Interface substitutions in a minibinder against a MarR family regulator

The target is a MarR family winged helix-turn-helix transcriptional regulator from Angelakisella massiliensis.

Target sequence: MDTQALTKEMMGTFPLLFKLVFQPCGCDTPLPTTQMQALLLLSLQGPMNMTQLASRLMISKQQLTKIAEALVEKELIERVGHTANRRVIFLSLTAQGHHFLQHQLDQKAASLSAFLALLSEEEQKTILEAFQILQSTLKRMNTTTEF

Starting 94-residue binder: SGIQARALRKVAEEAGDDPPALSFAIFVGFKAYKNLREFANDPDPEDREEFEAVGEITEDLLDRYEEQAEKRGDEYKQDLAKDHKEFFEEMQAQ

The target site combines a largely hydrophobic helical face (Met11, Phe14, Pro15, Phe18), a more polar stretch from Pro32 to Gln37, and a region spanning Met58, Gln63, Lys66 and Ile67. All structures and binding effects are computed rather than measured. Each variant is made from, and compared with, the best binder so far, called the working design.

Q4W replaces binder Gln4 in helix 1, which rests against target Met58 and hydrogen-bonds to the Leu57 and Met58 backbone. The variant shows far poorer predicted binding and is dropped. No reliable bound arrangement emerges, leaving the cause unclear.

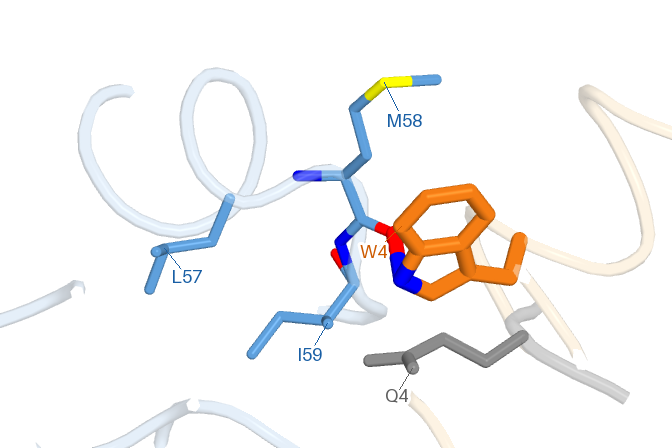
Q4W near target Leu57, Met58 and Ile59, with the old side chain gray, the new one orange and target residues blue. The close-ups each come from a single predicted structure, whose polar contacts are dashed; the text goes by what most predictions agree on, which may be fewer bonds.

I3A, N35S and E38K alter binder Ile3, which touches target Met58 and Ile59; Asn35, which hydrogen-bonds to target Thr34 and Gln37; and Glu38, which hydrogen-bonds to target Gln35. This variant is predicted to associate far less readily. It cannot be placed with confidence, possibly because of reduced packing or the charge reversal.

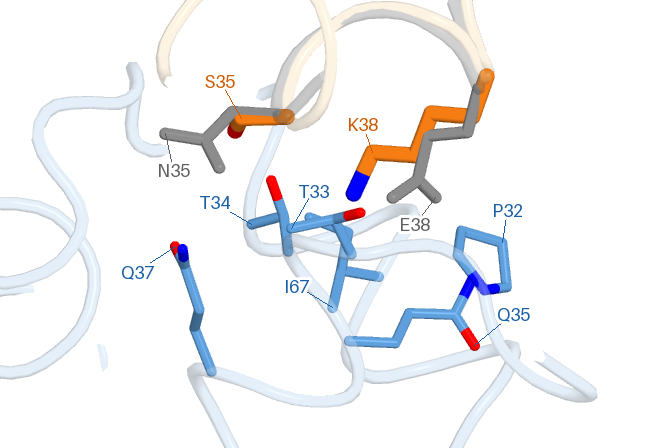
E38K and N35S overlaid on the earlier pose, near target Thr34, Gln35 and Gln37.

H84L changes binder His84 in helix 4, which contacts target Pro15 and hydrogen-bonds to Lys19. With this substitution, recognition is expected to improve, and the variant becomes the working design. Leu84 keeps only the Pro15 contact, while binder Ser23 gains hydrogen bonds to the target backbone at Met11 and Gly12, as does binder Glu38 at target Thr34. Leucine may suit the nonpolar proline ring and let helix 2 settle differently.

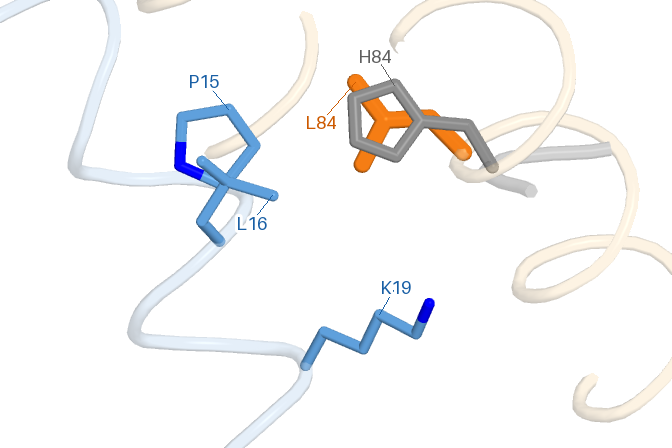
H84L near target Pro15, Leu16 and Lys19.

I3V, F27Y and D42R affect binder Ile3, beside target Met58; Phe27, against target Phe14, Pro15 and Phe18; and Asp42, salt-bridged to target Lys66. Predicted affinity is greatly reduced, with no dependable pose. A hydroxyl in the hydrophobic patch and a positive charge facing lysine are both plausible causes.

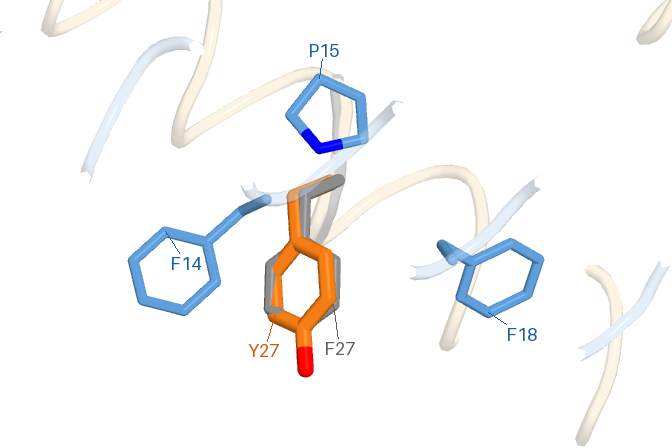
F27Y overlaid on the earlier pose, near target Phe14, Pro15 and Phe18.

P20E and N35H change two helix 2 residues: Pro20, which touches target Lys8, and Asn35, the partner of target Thr34 and Gln37. Grafting them onto the working design greatly loosens its modelled grip. The bound geometry is uncertain, but losing proline may disturb the helix, or histidine may fit asparagine's site badly.

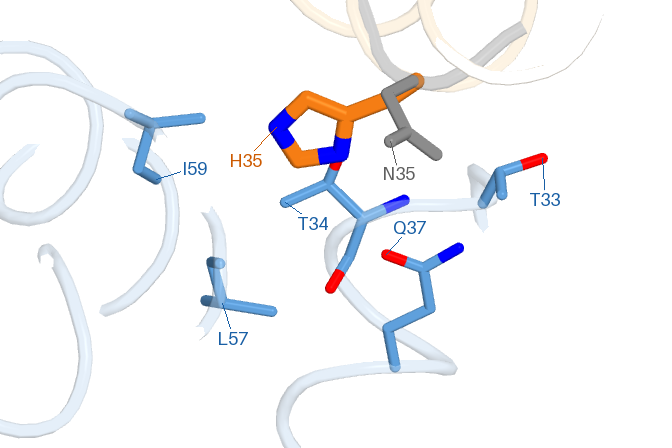
N35H overlaid on the earlier pose, near target Thr34 and Gln37.

D47S, F87L and Q94W replace binder Asp47, which bonds to target Gln63 and Lys66; Phe87, which spans target Phe18, Lys19, Phe22 and Pro24; and Gln94, which grazes target Pro24. The variant shows poorer predicted binding. Ser47 keeps the Gln63 hydrogen bond without the Lys66 salt bridge, Trp94 leans on Pro24, and Leu87 no longer reaches Phe22 or Pro24. Binder Phe24 and Phe27 also lose contacts, so thinner hydrophobic packing may be responsible.

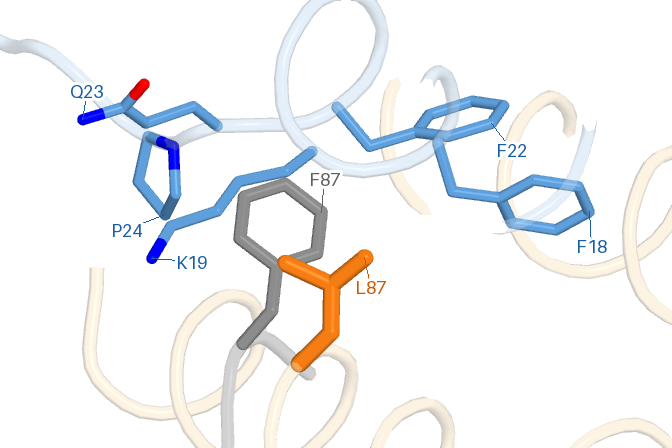
F87L near target Phe18, Lys19, Phe22 and Pro24.

L84I exchanges binder Leu84, against target Pro15, for its isomer. The variant is predicted to associate less readily, so leucine stays. Ile84 still touches Pro15, but binder Met91 loses target Phe18. Branching close to the backbone may suit helix 4 less well.

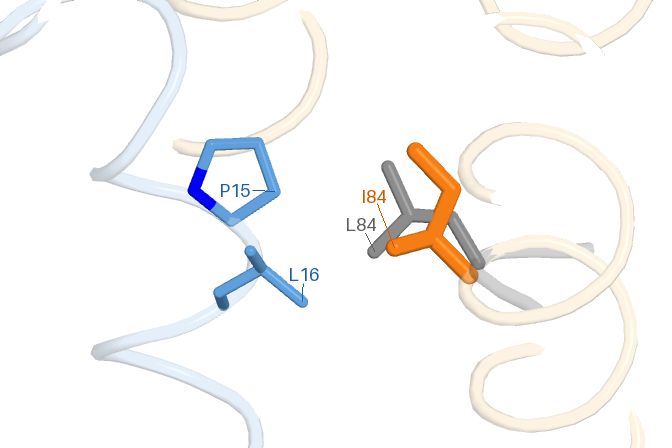
L84I near target Pro15 and Leu16.

P20E, D47E and M91Y alter the binder's contacts with target Lys8, the Gln63 and Lys66 pair, and Phe18, respectively. Should these be made, recognition is expected to deteriorate sharply. No trustworthy pose explains why, although the P20E shared with an earlier failure is one suspect.

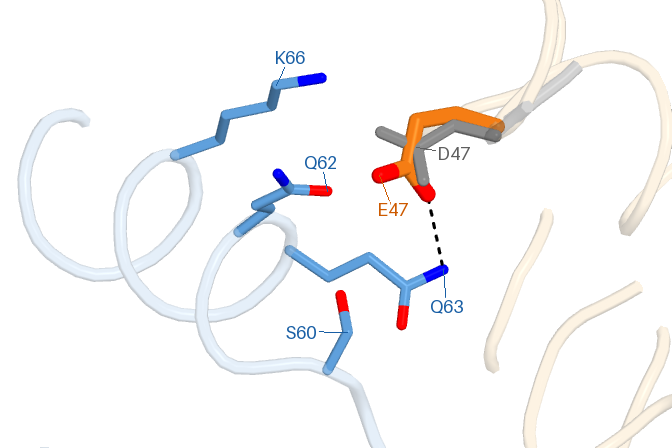
D47E near target Gln62, Gln63 and Lys66.

F39E and D47Q replace binder loop residue Phe39, which lies against target Gln63, Lys66 and Ile67, and the salt-bridging Asp47. Computed affinity is much reduced, and the complex is poorly defined. Exchanging an aromatic ring for a charge beside target Ile67 may be costly.

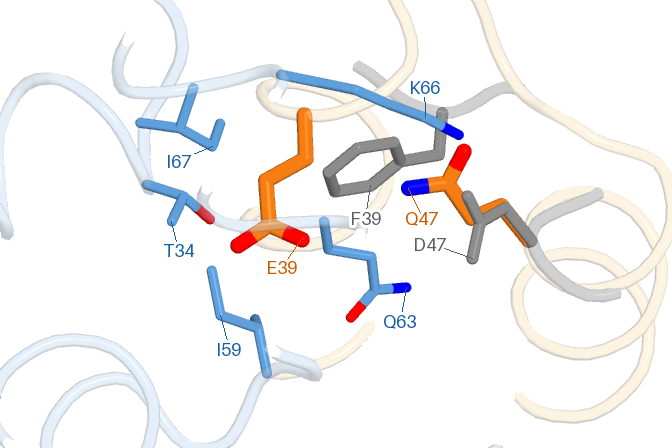
F39E and D47Q overlaid on the earlier pose, near target Gln63, Lys66 and Ile67.

D42Y and E50Y replace binder Asp42, paired with target Lys66, and Glu50 in helix 3, hydrogen-bonded to target Gln63. Together they greatly loosen the predicted grip, leaving no reliable placement. Bulky neutral rings may be poor partners for these polar side chains.

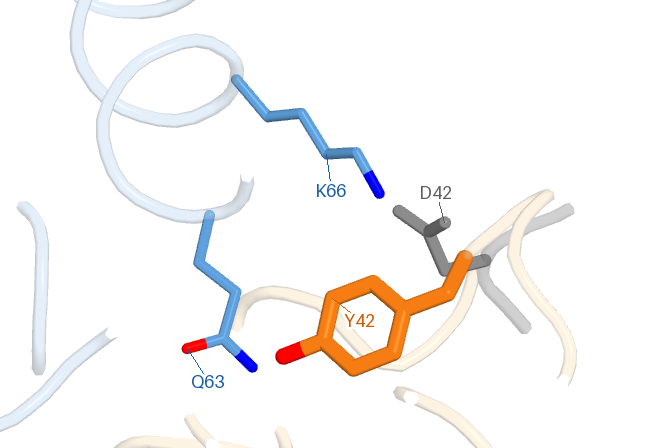
D42Y overlaid on the earlier pose, near target Gln63 and Lys66.

D44S changes binder loop residue Asp44, which only brushes target Gln62 and Lys66. The variant shows far poorer predicted binding and no convincing pose. Such marginal contacts do not explain the loss; aspartate may shape the loop or supply useful charge near the lysine.

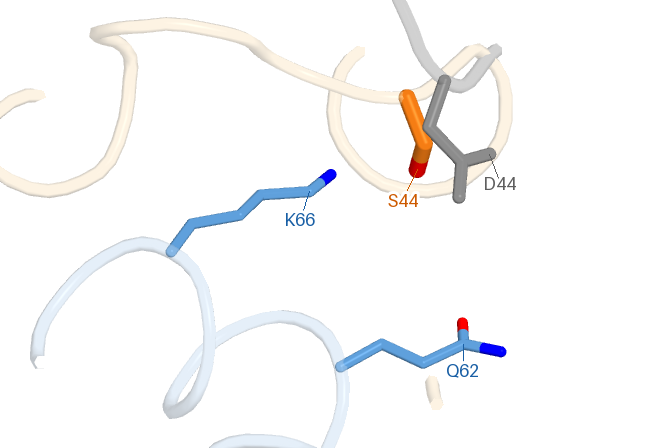
D44S overlaid on the earlier pose, near target Gln62 and Lys66.

F30W, E50A and D83L alter binder Phe30, against target Pro15 and Phe18; Glu50, bonded to target Gln63; and Asp83, just within reach of target Lys19. The variant is predicted to associate far less readily. Its placement is unresolved, and either crowding by tryptophan or the loss of negative charge could contribute.

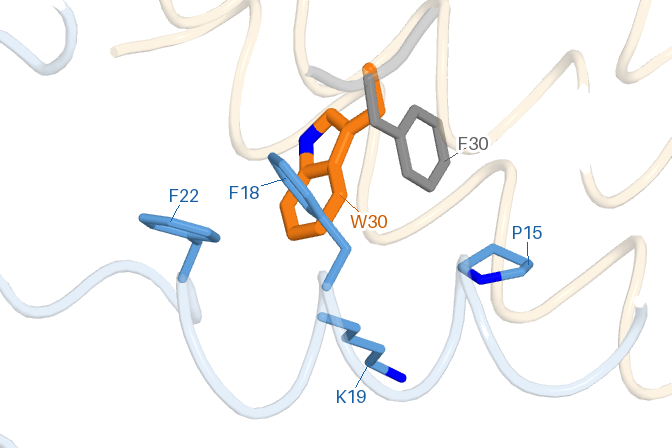
F30W overlaid on the earlier pose, near target Pro15, Phe18 and Lys19.

F24W, F39Y and Q94P change binder Phe24, against target Met11 and Phe14; Phe39, beside target Ile67; and Gln94, near target Pro24. With these substitutions, recognition is expected to deteriorate severely. No dependable complex results, perhaps because the enlarged aromatic side chains do not fit.

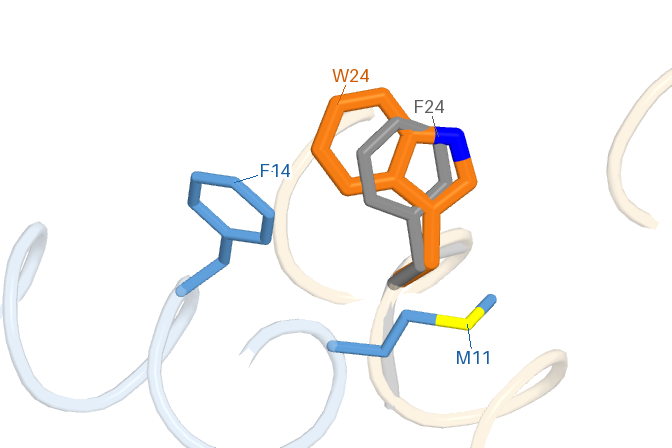
F24W overlaid on the earlier pose, near target Met11 and Phe14.

Q4W and K34A replace binder Gln4, bonded to the target Met58 backbone, and Lys34 in helix 2, which lies along target Phe18, Phe22 and Thr33. Predicted affinity is improved, and both join H84L in the working design. Trp4 preserves the Met58 contacts, Ala34 still touches Phe22 and Thr33, and binder Met91 gains target Phe22. Removing a charge from aromatic surroundings may help. Since Q4W alone fares badly in the starting design, its effect apparently depends on K34A, H84L or both.

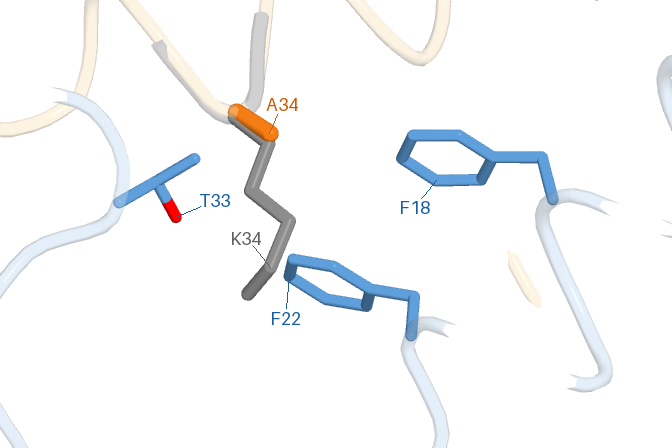
K34A near target Phe18, Phe22 and Thr33.

S23A and A34S alter binder Ser23, hydrogen-bonded to the target Met11 and Gly12 backbone, and Ala34, against target Phe22 and Thr33. Grafting them onto the working design greatly loosens its modelled grip. Ala23 touches target Gly12 and Pro15 without those hydrogen bonds, while Ser34 trades its packing for a bond to Thr33. Losing the Ser23 hydroxyl is a likely cause, though the two effects are not separated.

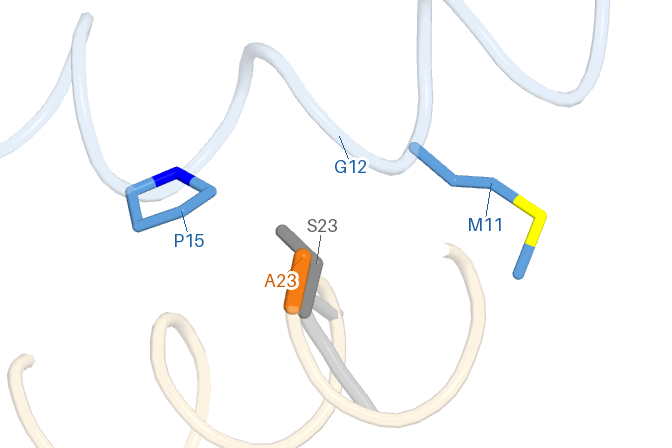
S23A near target Met11, Gly12 and Pro15.

K31M, D47S and Y76L replace binder Lys31, which skims target Phe18 and Gln37; Asp47, bonded to target Gln63 and Lys66; and Tyr76, marginally touching target Leu16. The variant shows better predicted binding and becomes the working design. Met31 settles against Phe18, Ser47 retains only the Gln63 hydrogen bond, and Leu76 makes no persistent contact. Methionine plausibly extends the hydrophobic interface, but no variant isolates it. The Asp47 salt bridge appears dispensable here.

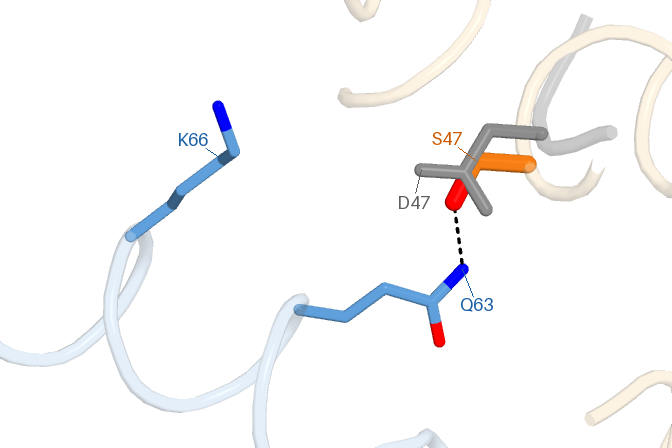
D47S near target Gln63 and Lys66.

I3L and F30Y change binder Ile3, against target Met58, and Phe30, against target Pro15 and Phe18. Recognition is expected to continue essentially unaltered, and neither is adopted. Both new residues keep the same partners, suggesting tolerance of conservative changes.

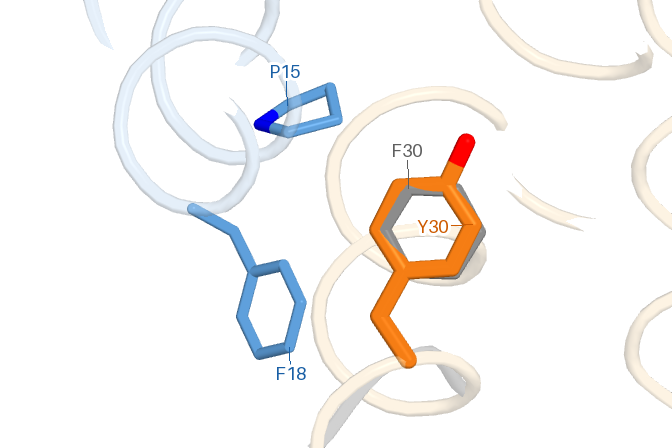
F30Y near target Pro15 and Phe18.

The best design overall carries Q4W, K31M, K34A, D47S, Y76L and H84L. It is predicted to bind far better than the starting design, with a confidently modelled interface.

Final sequence: SGIWARALRKVAEEAGDDPPALSFAIFVGFMAYANLREFANDPDPESREEFEAVGEITEDLLDRYEEQAEKRGDELKQDLAKDLKEFFEEMQAQ

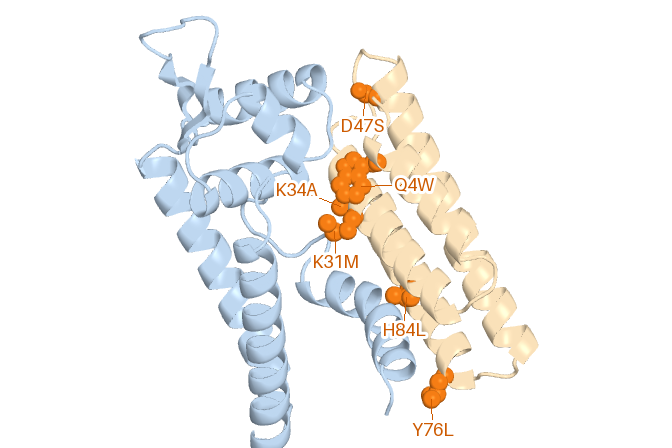
The final complex, with the target pale blue, the binder pale orange and side chains that differ from the start as orange spheres.

The predictions favor a hydrophobic binder surface over target Met11, Phe14, Pro15 and Phe18. This comprises phenylalanine at binder positions 24, 27 and 87, phenylalanine or tyrosine at 30, methionine at 31 and 91, and leucine rather than histidine or isoleucine at 84, with a small nonpolar residue nearby at 34. They also favor polar anchors around it: binder Ser23 to the target backbone, Asn35 and Glu38 to target Thr34 and Gln35, Asp42 to target Lys66, and a short hydrogen-bonding residue at 47 to target Gln63. Binder Phe39 covers target Ile67, while binder Ile3 and, in this background, Trp4 cover target Met58.

The predictions argue against replacing binder Asp44 with serine, despite its peripheral position. Less directly, because the evidence comes from combined substitutions, they disfavor removing the binder's Ser23 hydroxyl, placing glutamate at 20 or 39, reversing the charge at 38 or 42, enlarging the aromatics at 24, 27 or 39, and introducing tryptophan at 30.